Editing a minibinder against Spirosoma ribonuclease VapC

The starting design is a helical minibinder of 77 residues, modelled against ribonuclease VapC from Spirosoma. All structures and outcomes here come from computation, and none is measured in an assay.

Target sequence: MTNPSGLFVDTNALIRLLEGDELVITLLSDRLVYASVITEMEMQCKANQPTEERKLIKSLLNDCIIIELTPQVKLEAIKIRRTTRMKLMDSIVAASARFHGLPIVTGDNAFERVAHLDLILLPPR

Starting design: NEEREQSEILIAALMIYNRFQRAARRLEAGELSAASFNREFDSLMRELRELLARARGPAFRLISEFVSSMLTWKAQQ

Predicted complex (target, then binder):
Amino acid sequence: MTNPSGLFVDTNALIRLLEGDELVITLLSDRLVYASVITEMEMQCKANQPTEERKLIKSLLNDCIIIELTPQVKLEAIKIRRTTRMKLMDSIVAASARFHGLPIVTGDNAFERVAHLDLILLPPR
Amino acid sequence: NEEREQSEILIAALMIYNRFQRAARRLEAGELSAASFNREFDSLMRELRELLARARGPAFRLISEFVSSMLTWKAQQ
Repeated sequence: MTNPSGLFVDTNALIRLLEGDELVITLLSDRLVYASVITEMEMQCKANQPTEERKLIKSLLNDCIIIELTPQVKLEAIKIRRTTRMKLMDSIVAASARFHGLPIVTGDNAFERVAHLDLILLPPR
Repeated sequence: NEEREQSEILIAALMIYNRFQRAARRLEAGELSAASFNREFDSLMRELRELLARARGPAFRLISEFVSSMLTWKAQQ
């Protein structure tokens, strides 16, 4: 594992941060936080979300560096999908982290299947 | 600074616990000898205890749980 200045988070890790999970708060302290455009979208797509919750989510996402679905990330995601049988959305998330050399913080052990992905696996709550 | 140090301790601890879980799965599957597992287990435990000595707050609590969980699991083998 390299010792990066930044960490990549999946949607559930970012939700745990929003909910005040002490482990995630400590883990991400004093670091740049990266997320996929998929996570940016997923957190804002929930119907009937209260206005105050939506404001909190936007504020949190504004503090993140959002990795876009560039041609390079897209090609990486296709490779991951083909080699792992992961769902396409998960492949895009993994590709965003792997292409940029960022360790991914996740509670989902499915990411163990992705070769050359630096994985920081969160224990269950 | 201390916040960054505790984050680094947490990352290291999470990776050590994942290595333990993988080794335990391999032992249970017959893919790793008991002798090889015991050597890896002892090494992982030493690393965790070194981190525990430097850990504070949430990191301390998590690493304490990992040590306890690993010892309990080992005793049942």

The binder's first helix lays L10, I11 and L14 across a largely hydrophobic patch formed by target L7, L23, T26, L27, I120 and P123. At one end, binder S7 hydrogen bonds to target R31 and the backbone of target L27. At the other, binder R25 forms a salt bridge with target E112. The third helix adds P58 and R61 against target E22, and L62 against target L23. Each candidate is made from, and compared with, the best design so far, called the parent sequence. Edited residues always belong to the binder.

The first candidate combines Q6→V and L14→F in the first helix. Q6 grazes target T26, while L14 rests on target L27, I120 and P123. The pair greatly weakens predicted affinity for the target. No reliable binding pose emerges. A rigid phenyl ring may fit the patch poorly, but its effect cannot be separated from that of the valine.

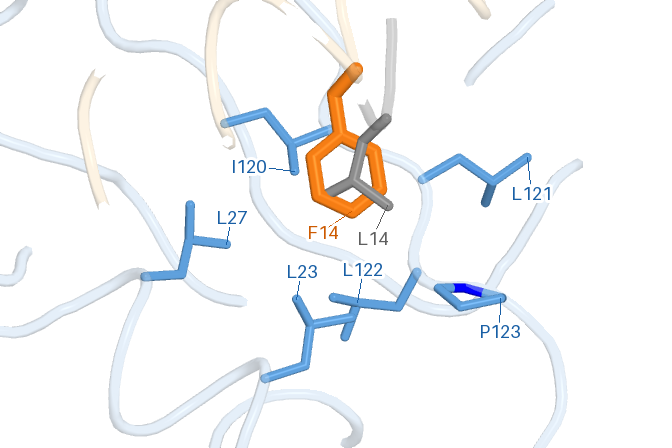
L14→F is shown with the old side chain in gray, the new one in orange, and target residues including L27, I120 and P123 in blue. Throughout, dashed lines are the polar contacts of just the one model drawn; only those that persist from model to model count as bonds in the text.

Next come L10→F and N18→R. L10 lies against target L23, T26 and L27, and N18 only brushes target E112 and L121. When binding is computed, the result is a large loss relative to the parent sequence. The binder's placement becomes uncertain, so crowding by either larger side chain is only a possible cause.

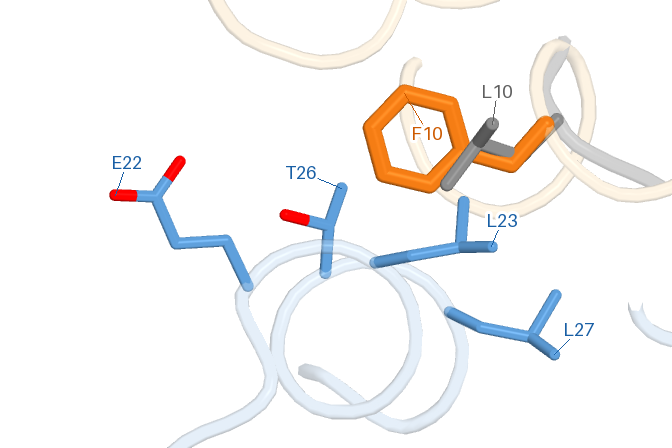
L10→F is shown near target E22, L23, T26 and L27, with the variant laid onto the parent's pose.

R4→Y and S7→I change two neighbours of target R31: R4 leans on it despite their like charges, and S7 hydrogen bonds to it and to the target backbone. What this candidate does to predicted binding is reduce it sharply. There is no trustworthy pose to inspect, though isoleucine lacks the hydroxyl that serine uses for those bonds.

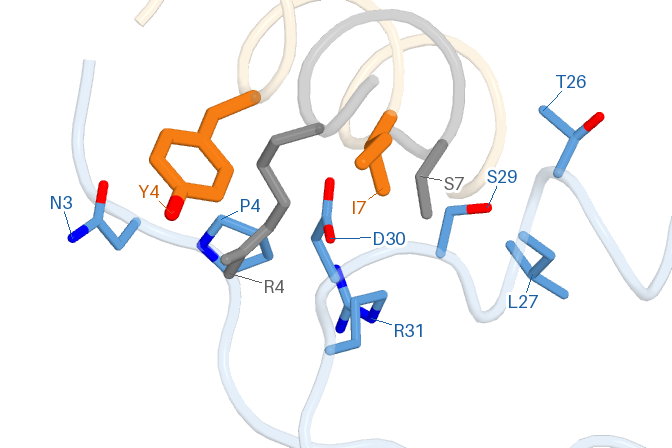
S7→I and R4→Y appear beside target T26, L27, D30 and R31.

E8→D shortens a first-helix acid that makes only glancing contact with target R31. The edit strengthens predicted binding to the target. D8 forms a salt bridge with target R31 and touches target N3, while binder I11 gains contact with target P4 and binder N18 a hydrogen bond to target E112. The shorter side chain probably holds the same charge in a better place for the arginine. This candidate becomes the parent sequence.

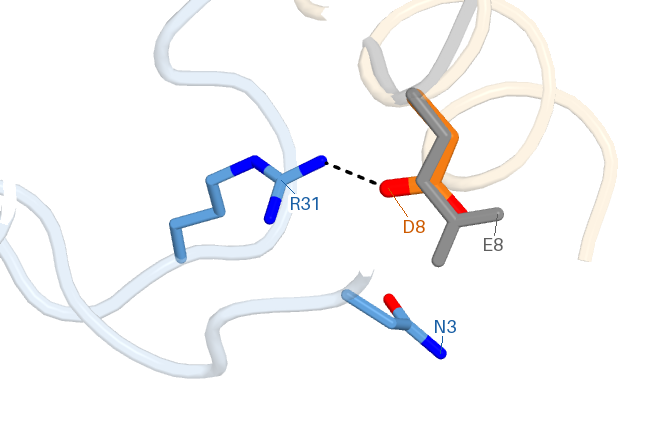
E8→D is shown with target N3 and R31.

N1→H and S7→W replace the terminal loop residue that hydrogen bonds to target D30 and the serine bonded to target L27 and R31. Under this variant, interaction with the target is expected to be strongly disfavoured. H1 finds no stable partner. W7 spreads over target N3, P4, L7, R31 and I120, but the binder shifts and its D8 loses the salt bridge. The bulky ring may gain its contacts by displacing the helix.

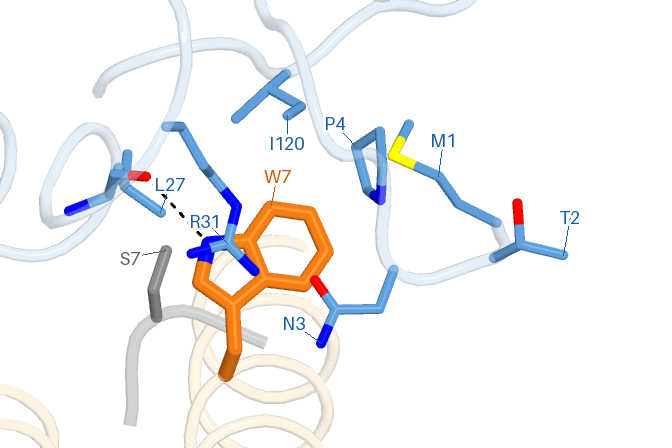
S7→W is shown among target N3, P4, L27, R31 and I120.

I11→L moves the branch point of a side chain nestled against target P4, L7, L27 and I120. This weakens predicted affinity. L11 trades target L7 for target M1, and binder N18 loses its bond to target E112, although binder S7 gains hydrogen bonds. Isoleucine's shape may suit the patch better in this parent.

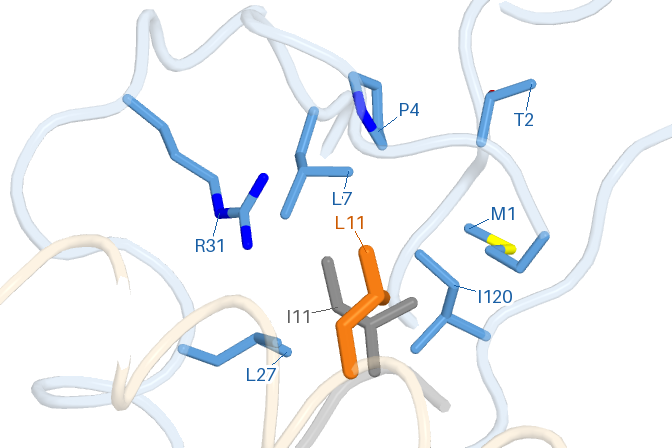
I11→L is shown with target M1, P4, L7, L27 and I120.

L14→Y and R25→L alter the leucine on target L27, I120 and P123 and the arginine paired with target E112. In computed binding, the result is approximate parity with the parent sequence, which is kept. Y14 lies on target I120 and L121 and hydrogen bonds to the latter's backbone, while L25 makes no lasting contact. The new bond might offset the lost salt bridge, or both edits might matter little.

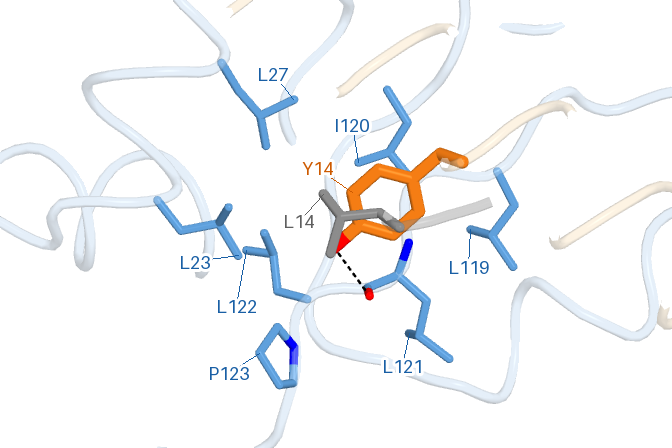
L14→Y appears near target L27, I120, L121 and P123.

D8→V and R25→N remove the charges that pair with target R31 and E112, respectively. Their effect on modelled binding is to reduce it greatly. Both salt bridges disappear, and binder I11 leaves target L7. Since the previous candidate tolerates losing R25, the loss of D8 is the likelier cause, though it is not isolated.

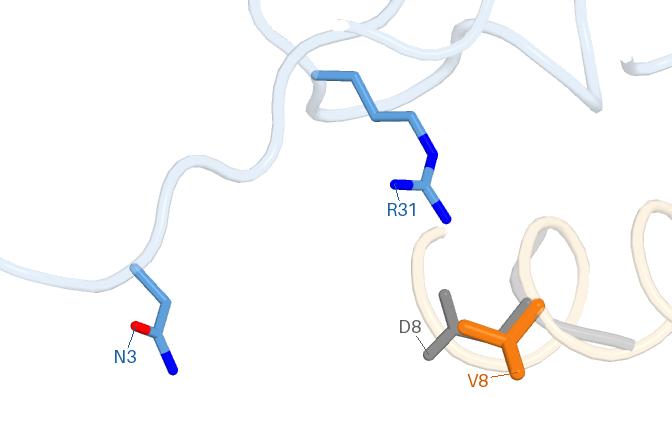
D8→V is shown beside target N3 and R31.

M15→F puts a ring in place of a flexible first-helix side chain that touches target M1. The edit greatly weakens predicted binding. F15 only skims target L119 and I120, and the bond from binder N18 to target E112 is lost. The ring appears to add bulk without finding a snug fit.

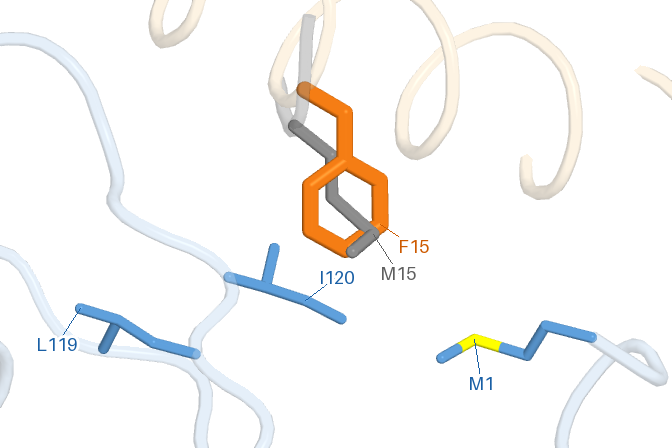
M15→F is shown with target M1, L119 and I120.

I11→F enlarges the residue seated on target P4, L7, L27 and I120. With this edit, interaction with the target is predicted to be disfavoured. F11 adds contacts with target M1, T2 and N3 but gives up target L7, and binder N18 again loses target E112. As with leucine, reaching the target's probably mobile N terminus seems a poor trade.

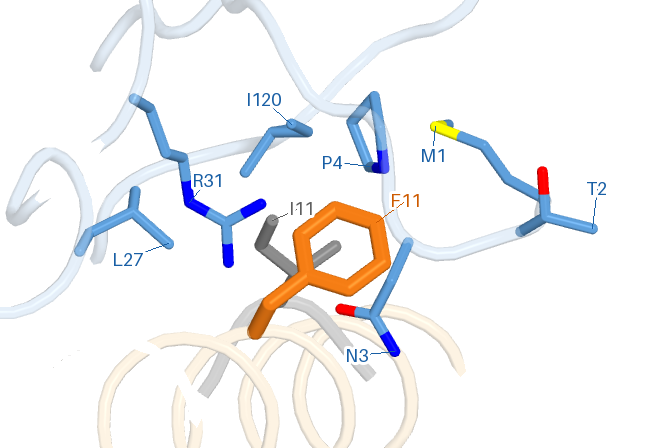
I11→F appears with target M1 through P4, L27 and I120.

L14→M unbranches the side chain lying on target L27, I120 and P123. Predicted affinity for the target falls steeply. M14 exchanges target P123 for target L23, and binder N18 no longer bonds to target E112. Methionine's flexibility may carry a cost, but these modest contact changes do not explain the size of the drop.

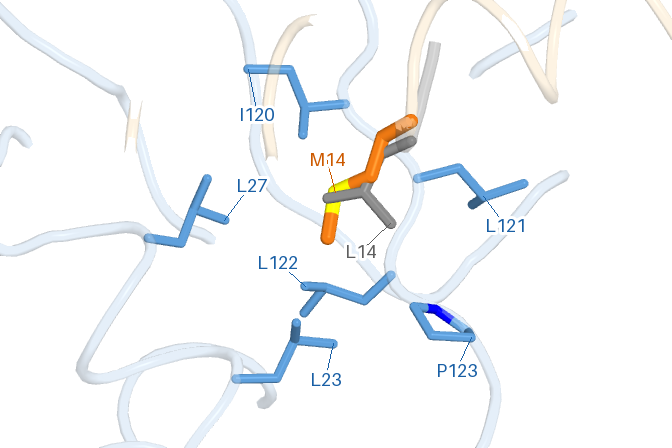
L14→M is shown among target L23, L27, I120 and P123.

R4→A and R22→L remove two first-helix arginines, R4 resting on target R31 and R22 forming a salt bridge with target E112. The computed result for binding is a large loss relative to the parent sequence. Both replacements hardly reach the target, and binder I11 and N18 lose their contacts with target P4 and E112, respectively. Either long side chain may help steady the helix.

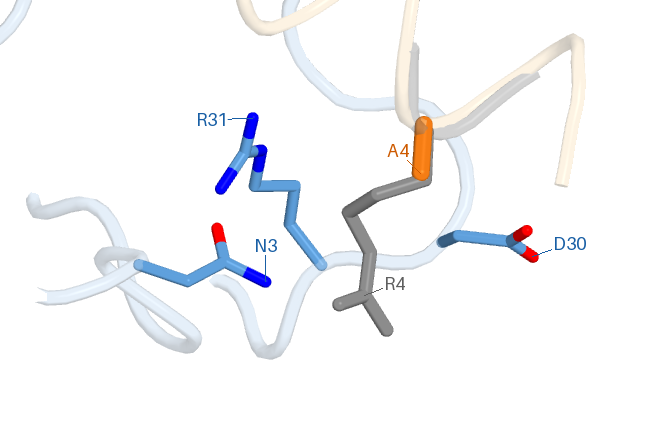
R4→A is shown near target N3, D30 and R31.

P58→A changes the third-helix proline that sits against target E22. What it does to predicted binding is essentially nothing, and the parent sequence stays. A58 keeps the contact, suggesting that the proline ring is not needed there.

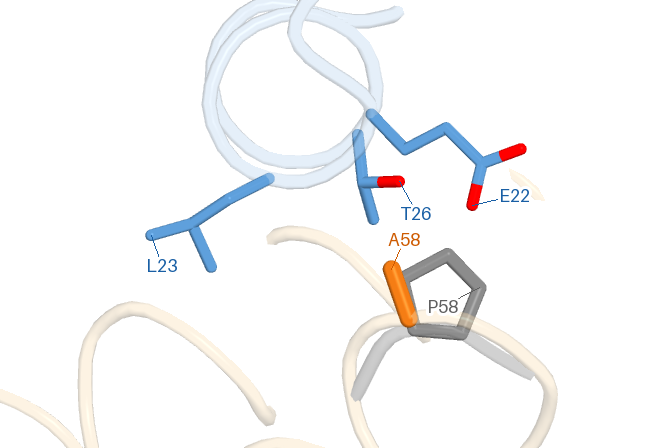
P58→A appears beside target E22, L23 and T26.

I11→L returns together with M15→R. In the parent, I11 contacts target P4, L7, L27 and I120, and M15 touches target M1. The pair strengthens predicted binding. L11 retains only target L27 and I120, while R15 lies along target I120 and forms a salt bridge with target D118. Arginine plausibly suits this spot because its hydrocarbon stem covers a nonpolar residue while its tip reaches an acid. Since I11→L alone does worse in the same parent, the gain points to M15→R, alone or in concert with the leucine. Both edits enter the parent sequence.

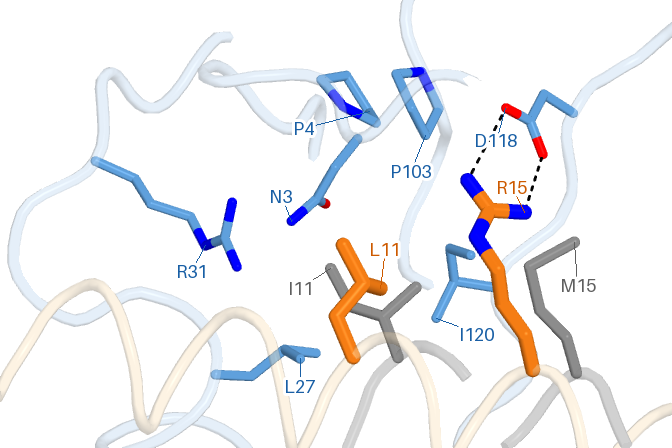
I11→L and M15→R are shown with target P4, L27, D118 and I120.

N18→I and R61→Q come next. In this parent, N18 touches target L121 and hydrogen bonds to its backbone, and R61 on the third helix pairs with target E22. Under these edits, the modelled interaction is strongly disfavoured. I18 contacts target L119 instead, and Q61 has no persistent partner. Losing either polar anchor could account for the result.

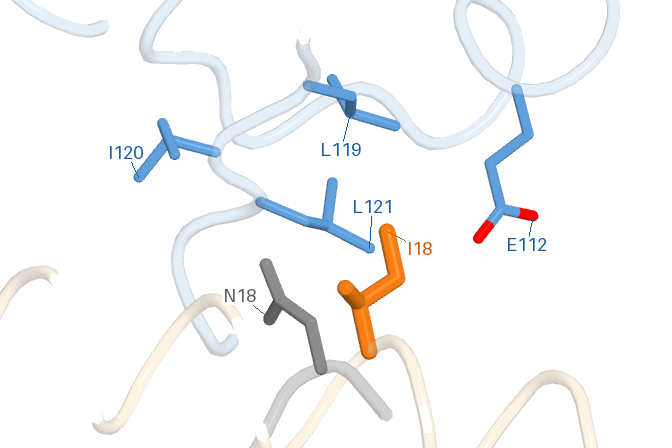
N18→I is shown near target E112, L119, I120 and L121.

S7→E and D8→Q move a negative charge one position along the helix. S7 hydrogen bonds to target R31 and the backbone of target T26 and L27, and D8 pairs with target R31. The edits greatly weaken expected affinity. E7 takes over the salt bridge and bonds to target S29, but sits close to the like charge of target D30, while Q8 scarcely meets the target. That repulsion and the loss of serine's backbone bonds may both contribute.

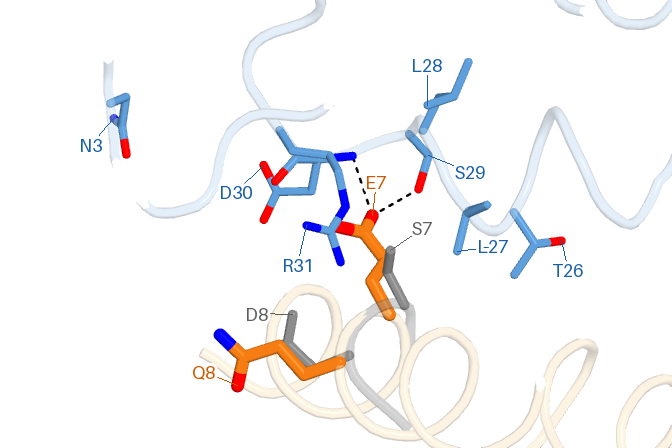
S7→E and D8→Q appear with target T26, L27, S29, D30 and R31.

L10→V and R25→K shrink the leucine on target L23, T26 and L27 and swap the base paired with target E112. Computed binding comes out about level with the parent sequence, so neither edit is kept. V10 touches only target T26, and K25 preserves the salt bridge. Binder F66 now meets target L23, perhaps making up for valine's shorter reach.

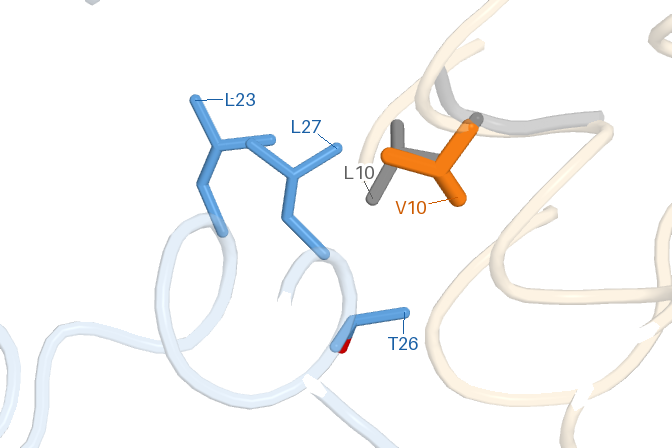
L10→V is shown with target L23, T26 and L27.

The best design overall carries E8→D, I11→L and M15→R. It is predicted to bind far better than the starting design, and its interface is modelled with confidence.

Final design: NEEREQSDILLAALRIYNRFQRAARRLEAGELSAASFNREFDSLMRELRELLARARGPAFRLISEFVSSMLTWKAQQ

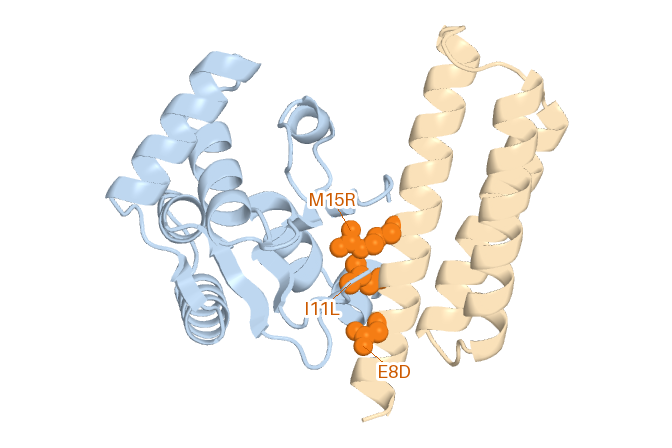
The whole final complex shows the target in pale blue, the binder in pale orange, and the side chains that differ from the start as orange spheres.

The predictions favour a helix with a hydrophobic centre and well-placed charges around it. Binder positions 10, 11 and 14 cover target L23, L27 and I120, and branched aliphatic side chains serve well there. Position 10 accepts valine alongside R25→K, and position 11 prefers isoleucine in single edits, though leucine works alongside R15. Position 14 favours leucine over methionine and tolerates tyrosine alongside R25→L.

The clearest predicted gains come with aspartate at binder position 8, facing target R31, and arginine at position 15, facing target D118. Paired edits also suggest keeping the binder's small, hydrogen-bonding S7, its N18 against the backbone of target L121, its R61 against target E22, and its R4 and R22, although their separate contributions are unresolved. Binder positions 25 and 58 look more forgiving. The predictions argue against phenylalanine at positions 11 and 15 and, less certainly because other edits accompany them, against phenylalanine at 10 or 14, a bulky or acidic residue at 7, and an uncharged residue at 8.